# Mutating a minibinder against a Thiotrichales nucleotidyltransferase domain protein

The target was the polymerase beta nucleotidyltransferase domain-containing protein from Thiotrichales.

Target sequence: MMNTETILTQLKQFKQQYAQQYHLKSLGIFGSHARHQATSSSDIDIFFETDTPNLLTTARLQQELTELLHCRVDLIRLRPSMNPKLKAHIISEAIYV

Starting binder: MLSEVEVARRRLERAKKVDNMSLADALEEAYEEVTSEEAREYIRQFARDNASKVREYLYFFNQ

Here is the predicted structure of the unmutated complex.
Amino acid sequence: MMNTETILTQLKQFKQQYAQQYHLKSLGIFGSHARHQATSSSDIDIFFETDTPNLLTTARLQQELTELLHCRVDLIRLRPSMNPKLKAHIISEAIYV
Amino acid sequence: MLSEVEVARRRLERAKKVDNMSLADALEEAYEEVTSEEAREYIRQFARDNASKVREYLYFFNQ
Repeated sequence: MMNTETILTQLKQFKQQYAQQYHLKSLGIFGSHARHQATSSSDIDIFFETDTPNLLTTARLQQELTELLHCRVDLIRLRPSMNPKLKAHIISEAIYV
Repeated sequence: MLSEVEVARRRLERAKKVDNMSLADALEEAYEEVTSEEAREYIRQFARDNASKVREYLYFFNQ
């Protein structure tokens, strides 16, 4: 199981290399890995922001992050047009890279 | 090469396995991002099929 610090290091490197390709304004984790409560079966909860949302690009990003981290990834796009309770929850535990 | 319907299906099935709020978010995100009426109808039907799970978390569909 990859620990939180290794996940953050990998995501930071991914963002540095691919932010332009995926139009990433932000990238980070939330959920059990951000809370240091993850188990070996925990998915990695990842959020991002972009000015150019695209469902196909988001799907490819999810697949590439899964391959990078060797773990299932739950990818959520932060945006003004989302449930405000969900957005507040993610922001409250977000660790940005 | 995947269609919008197939991409939407994969994202919605994935979110369904996470929790009800994640599914609701994925439904609204995907609906905003697809361009074809076929994909929009697919997403609407997915929402109807899961209405009891997602109703309290849907934001735009309740506006």

However plausible they seem, the structures and binding effects described here were all computed, not measured.

## L to M at position 2 and Y to F at position 59

Binder L2 grazed target L56, and binder Y59, in a loop, rested against target N83 and P84. In this double mutant, the predicted interaction was greatly weakened. M2 still grazed L56, but F59 made no lasting contact, and binder Y57 lost its backbone hydrogen bond to target N83. The missing tyrosine hydroxyl may have mattered, though the two mutations were not separated.

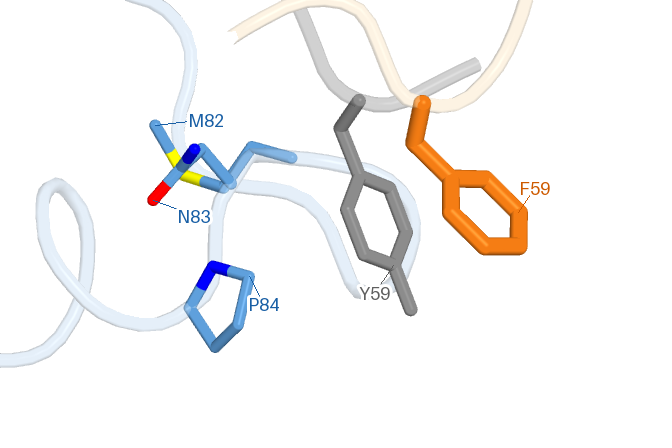
Y to F at position 59 near target M82, N83 and P84, with the old side chain gray, the new one orange and target residues blue. The close-ups each come from a single predicted structure, whose polar contacts are dashed; the text counts only contacts that most of the models share.

## S to P at position 52

Binder S52, in helix 3, had no stable contact with the target. Once it became proline, the binder was predicted to grip more loosely than the running best. P52 made no contact either, while binder Y59 came off target N83 and P84. Proline lacks the backbone NH a helix relies on, so it may have displaced the loop downstream.

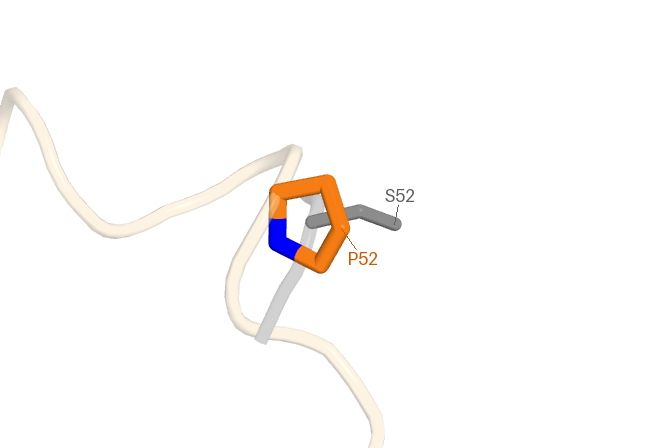
S to P at position 52, with no target residue near enough to draw.

## D to E at position 25

In helix 2, binder D25 formed a salt bridge with target R79 and leaned on L86. Per the model, binding with glutamate here moved sharply downward. E25 kept those contacts, added a backbone hydrogen bond to R79 and reached target M82. However, binder R11 lost its hydrogen bonds to target Q62 and L75, and binder R14 left target R72. The longer side chain perhaps shifted the whole binder.

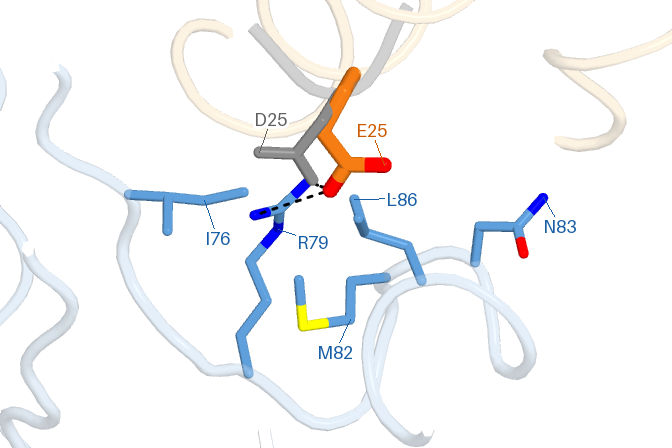
D to E at position 25, with target I76, R79, M82, N83 and L86.

## E to N at position 29

Binder E29, also in helix 2, made a salt bridge with target R77 and lay against R79. In the asparagine mutant, the predicted interaction was strengthened, and it became the running best. N29 hydrogen bonded to R77 and stayed against R79. Binder E33 gained a hydrogen bond to target T58, binder V34 reached target L55, and binder Y59 reached target S81, although binder R11 lost its hydrogen bonds. A shorter, neutral residue may have let this acidic helix settle more comfortably.

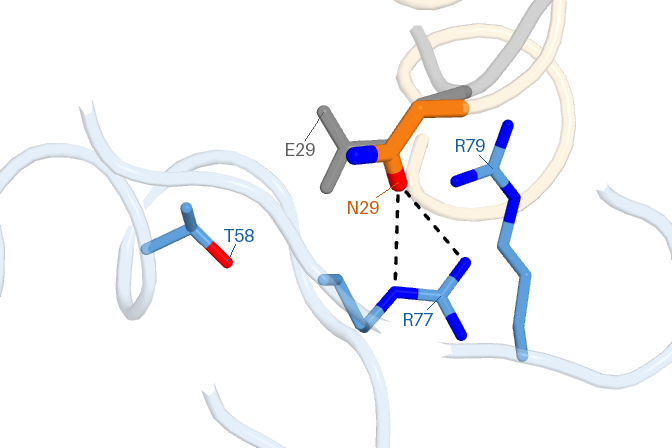
E to N at position 29, with target T58, R77 and R79.

## V to W at position 7

Binder V7, in helix 1, sat against target L55 and L56. With tryptophan there, the modelled grip was far looser than that of the running best. No reliable bound arrangement emerged. These leucines offer a hydrophobic surface, but the large, rigid indole probably did not fit beside them.

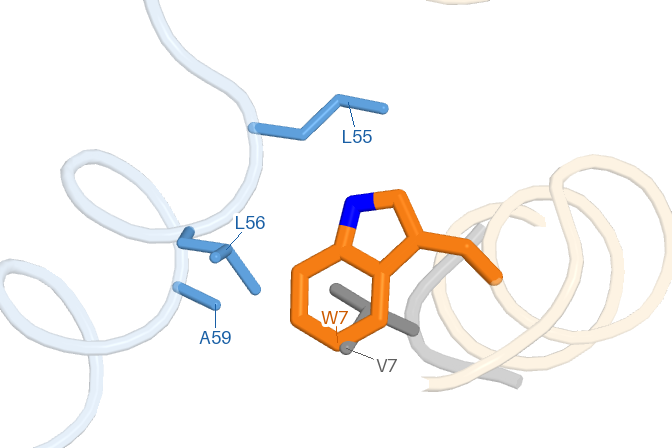
V to W at position 7, with target L55, L56 and A59.

## K to R at position 53

Binder K53, in helix 3, made no persistent target contact. With arginine in its place, computed binding moved downward. R53 stayed off the target too. Binder E28 gained a salt bridge to target R79, but binder Y57 lost its bond to target N83, and binder Y59 left target S81 and M82. The effect was presumably indirect, and the contacts did not reveal its origin.

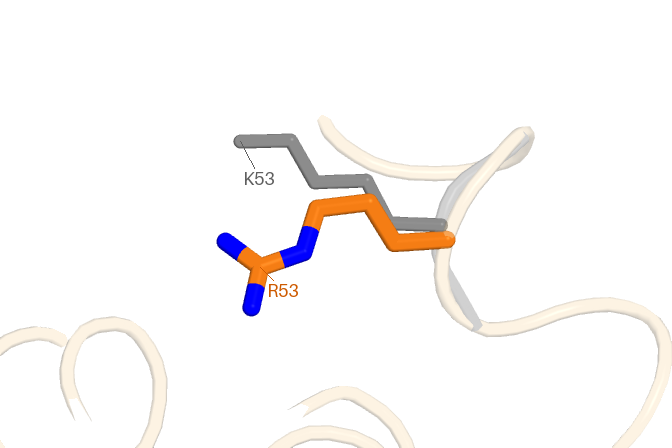
K to R at position 53, with no target residue within drawing range.

## V to A at position 7 and N to S at position 29

Binder V7 touched target L55 and L56, while binder N29 hydrogen bonded to target R77 and lay against R79. In the mutant with both side chains shortened, the predicted interaction was strengthened, so both mutations were carried forward in the new running best. A7 kept only L55, S29 just brushed the arginines, and binder E33 now nestled against R77. Less bulk may have allowed closer seating, but neither mutation could be credited alone.

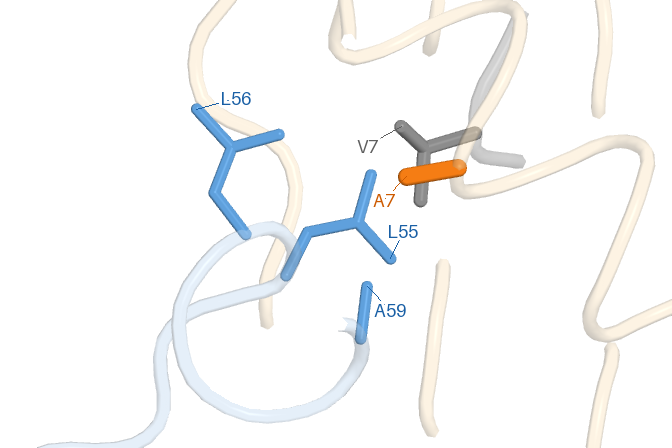
V to A at position 7, with target L55, L56 and A59.

## S to R at position 22 and E to D at position 28

In helix 2, binder S22 had no regular partner, and binder E28 only skimmed target R79. Once both were changed, the binder was expected to grip about as tightly as the running best, which stayed in place. R22 formed salt bridges with target D45 and D74 and lay against F30 and I76, while D28 still skimmed R79. The cost of desolvating and ordering an arginine may have cancelled its gains, or D28 may have offset them.

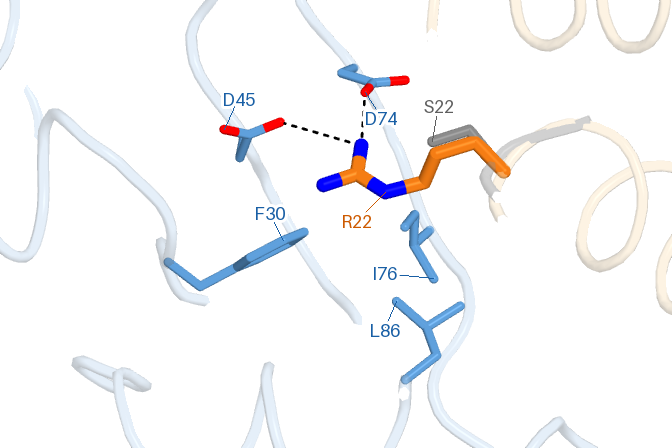
S to R at position 22, with target F30, D45, D74, I76 and L86.

## E to D at position 33

Binder E33, late in helix 2, lay across target P53, N54, L55 and R77 and formed a salt bridge with R77. Per the model, shortening it to aspartate moved binding downward. D33 kept the salt bridge and made a backbone-to-backbone hydrogen bond with L55, but no longer fitted snugly against P53 or R77. Charge alone seemed insufficient without glutamate's extra methylene.

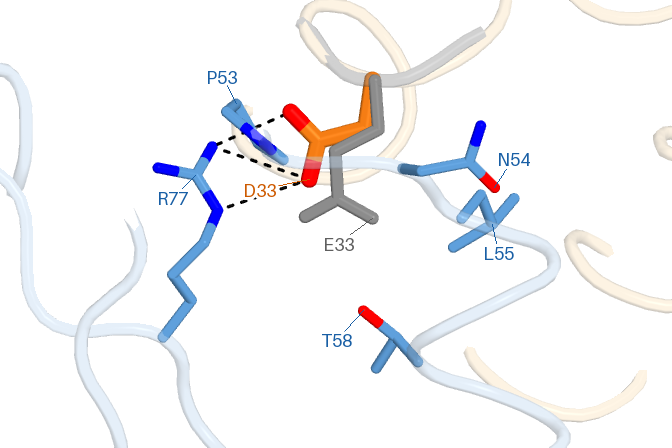
E to D at position 33, with target P53, N54, L55, T58 and R77.

## E to K at position 33 and Y to P at position 57

Binder E33 paired with target R77, and the backbone of binder Y57, in helix 3, hydrogen bonded to target N83. In this mutant, the predicted interaction was severely weakened, and the model could not place the binder with confidence. Lysine would bring a positive charge up to R77, and proline could distort the backbone facing N83. Either might have been enough.

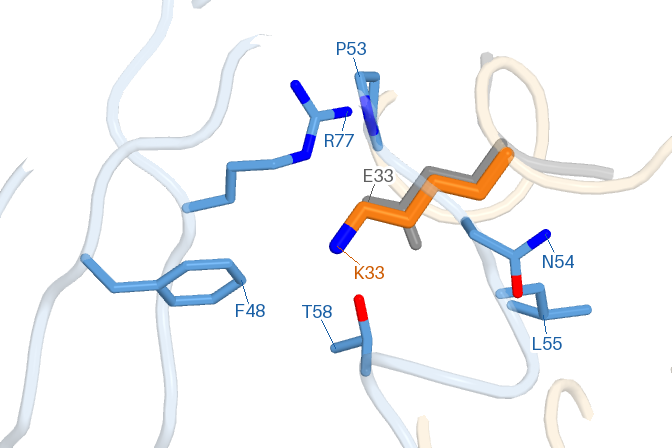
E to K at position 33, overlaid on the earlier design's pose, with target F48, P53, N54, L55, T58 and R77.

## V to A at position 34 and Y to F at position 59

Binder V34, just past helix 2, touched target L55, and binder Y59 lay along target S81 through P84. With both mutations made, the predicted grip about matched the running best, and neither was kept. A34 only grazed L55, F59 had no lasting contact, and binder A7 left L55, while binder E33 gained a backbone hydrogen bond to it. The tyrosine contacts thus looked dispensable here, which cautions against blaming F59 alone for the earlier drop.

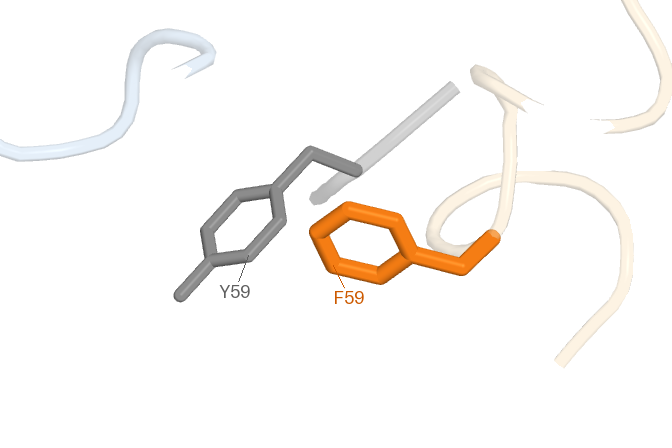
Y to F at position 59, with the old binder overlaid on the new pose and no target residue close enough to draw.

## L to S at position 58

Binder L58, in the loop after helix 3, had no consistent target contact. With serine there, modelled binding moved neither up nor down, and the running best stood. S58 also stayed clear of the target, so the position probably had little interface role.

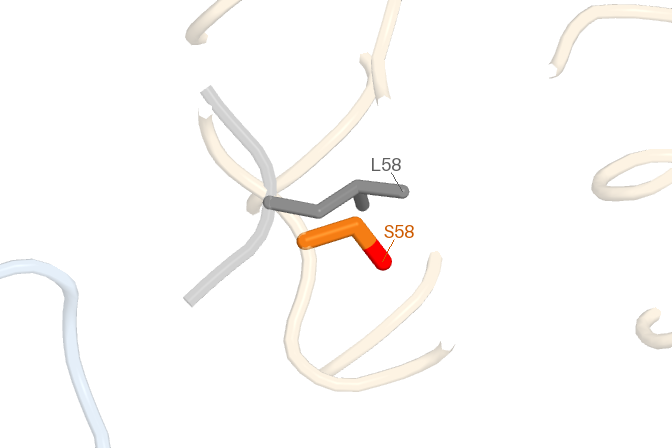
L to S at position 58, with no target residue nearby to draw.

## E to R at position 32 and Y to W at position 59

Binder E32, in helix 2, formed salt bridges with target R77 and R79 and a hydrogen bond with S81. Binder Y59 lay along target S81 through P84. In the double mutant, the predicted interaction was much weakened. R32 still bonded to S81, but the salt bridges vanished, and W59 found no stable contact. Reversing the charge beside the target's arginines was the likelier cause, although tryptophan may have contributed.

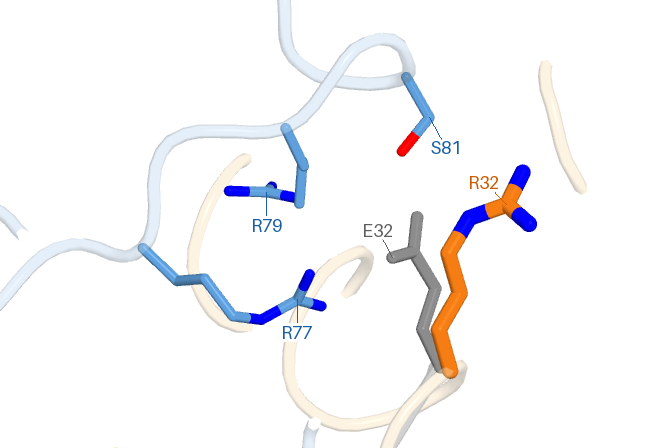
E to R at position 32, with target R77, R79 and S81.

## E to P at position 33

Binder E33 spanned target P53 through L55 and paired with R77. Once proline replaced it, the binder was predicted to grip far more loosely than the running best, and no dependable complex was found. Proline removed both the charge and the reach, and probably bent the end of helix 2 as well.

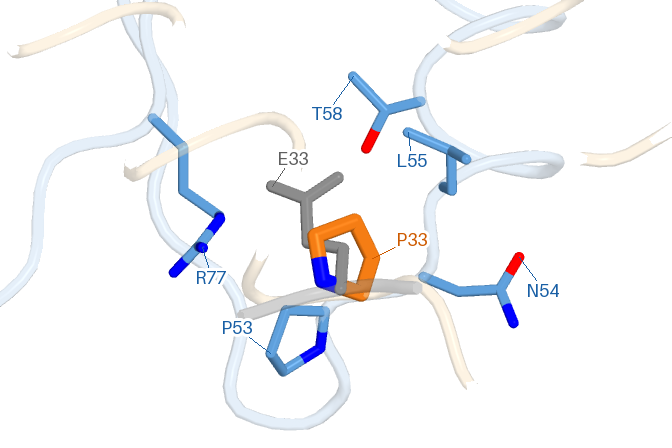
E to P at position 33, overlaid on the earlier design's pose, with target P53, N54, L55, T58 and R77.

## E to Q at position 33 and Y to M at position 59

Binder E33 held its salt bridge to target R77, and binder Y59 rested on the target's S81 to P84 stretch. Per the model, binding after these mutations moved steeply downward. Q33 still covered target P53 through L55 and hydrogen bonded to the N54 and L55 backbone, but lost R77. M59 made no enduring contact. Since glutamine preserves glutamate's size, the lost charge was a likely culprit, with methionine's share unresolved.

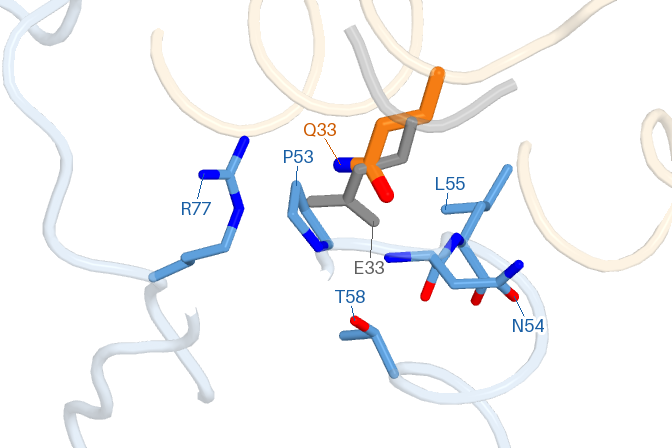
E to Q at position 33, with target P53, N54, L55, T58 and R77.

## A to L at position 7

Binder A7 touched target L55. In the leucine mutant, the predicted interaction was preserved, and alanine was retained. L7 reached both target L55 and L56, while binder E4 lost L56 and binder E33 lost target N54. This looked like an even trade, suggesting that the site accepted a range of aliphatic sizes, though not tryptophan.

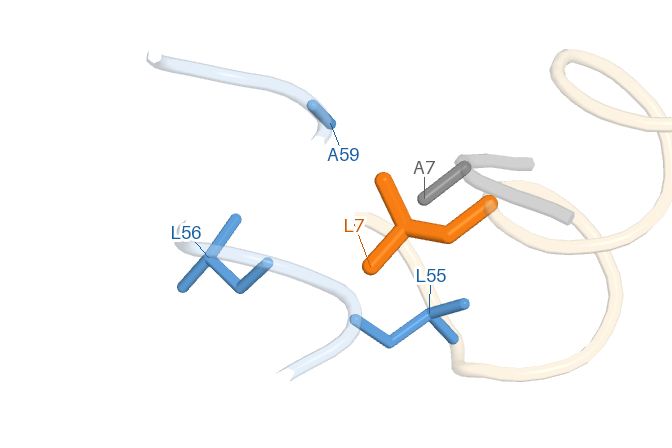
A to L at position 7, with target L55, L56 and A59.

## A to L at position 30 and E to Y at position 33

In helix 2, binder A30 brushed target L55, and binder E33 lay between that leucine and target R77. With both enlarged, the expected grip was far looser than that of the running best, with no convincing docked structure. Crowding around L55, loss of the salt bridge, or both could have been responsible.

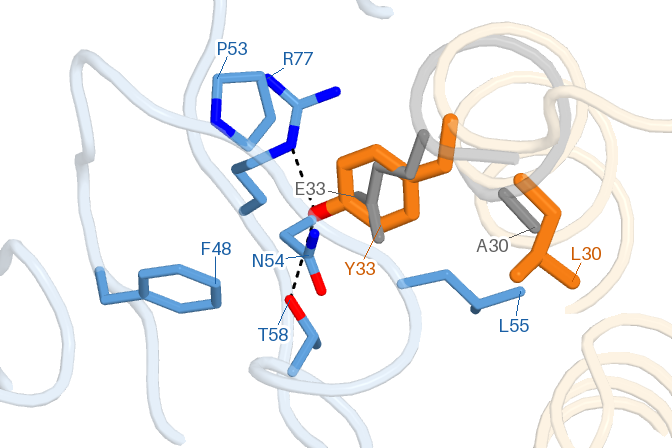
A to L at position 30 and E to Y at position 33, with target F48, P53, N54, L55, T58 and R77.

## M to K at position 21 and D to A at position 25

Early in helix 2, binder M21 rested on target N83 and L86, and binder D25 touched L86 and paired with target R79. After both mutations, computed binding moved far downward, and the binder's placement became uncertain. Lysine put a charge where methionine had covered a leucine, near target K85, and alanine could not form the salt bridge. Both plausibly hurt.

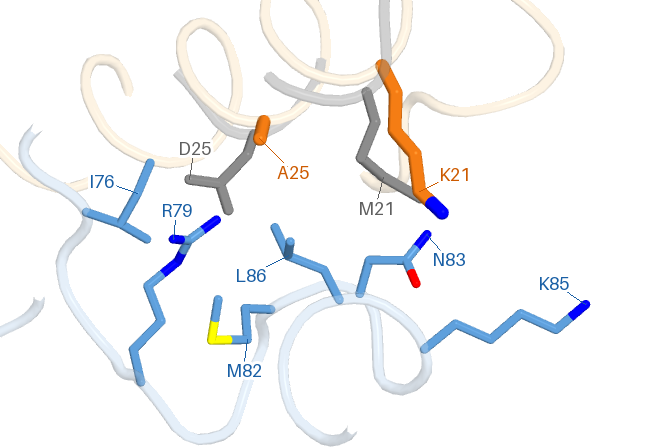
M to K at position 21 and D to A at position 25, with target I76, R79, M82, N83, K85 and L86.

## S to D at position 29

Binder S29 made only glancing contact with target R77 and R79. In the aspartate mutant, the predicted interaction was weakened. D29 formed salt bridges with both arginines, yet binder E33 no longer lay snugly against R77. As with the original glutamate, an acid here may have competed with neighbouring acids for the same partners.

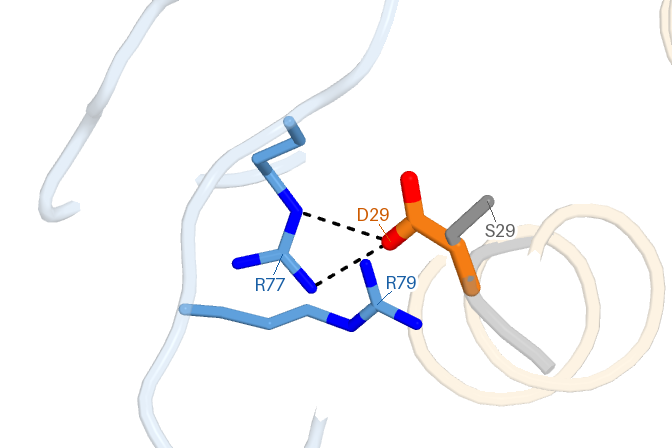
S to D at position 29, with target R77 and R79.

## What the predictions favor against this target

The best design overall carried V to A at position 7 and E to S at position 29, the latter by way of asparagine. It was predicted to bind far better than the start, with a confidently modelled interface.

Final binder: MLSEVEAARRRLERAKKVDNMSLADALESAYEEVTSEEAREYIRQFARDNASKVREYLYFFNQ

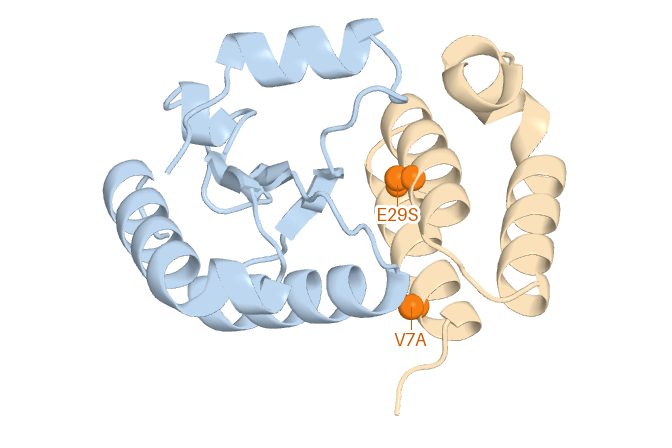
The whole final complex, with the target pale blue, the binder pale orange and side chains that differ from the start as orange spheres.

The predictions favored well-placed acids on helix 2 facing target R77 and R79: aspartate at binder position 25 and glutamate at 32 and 33. Length mattered at 25 and 33, where swapping one acid for the other lowered predicted binding. The support for E32 came from a double mutant. Position 29 did best small and neutral, even though acids there made salt bridges.

Target L55 and L56 suited an aliphatic residue at binder position 7, with binder E4 and V34 also in contact, while binder M21 covered target L86. Binder Y57 and Y59 met the target loop around N83, though Y59 was not always needed.

The predictions argued against tryptophan at 7 and proline at 33 or 52, and, less directly, against positive charge at 21, 32 or 33 and added bulk at 30 and 33. Extra contacts did not by themselves improve predicted binding, and often came at the expense of contacts elsewhere.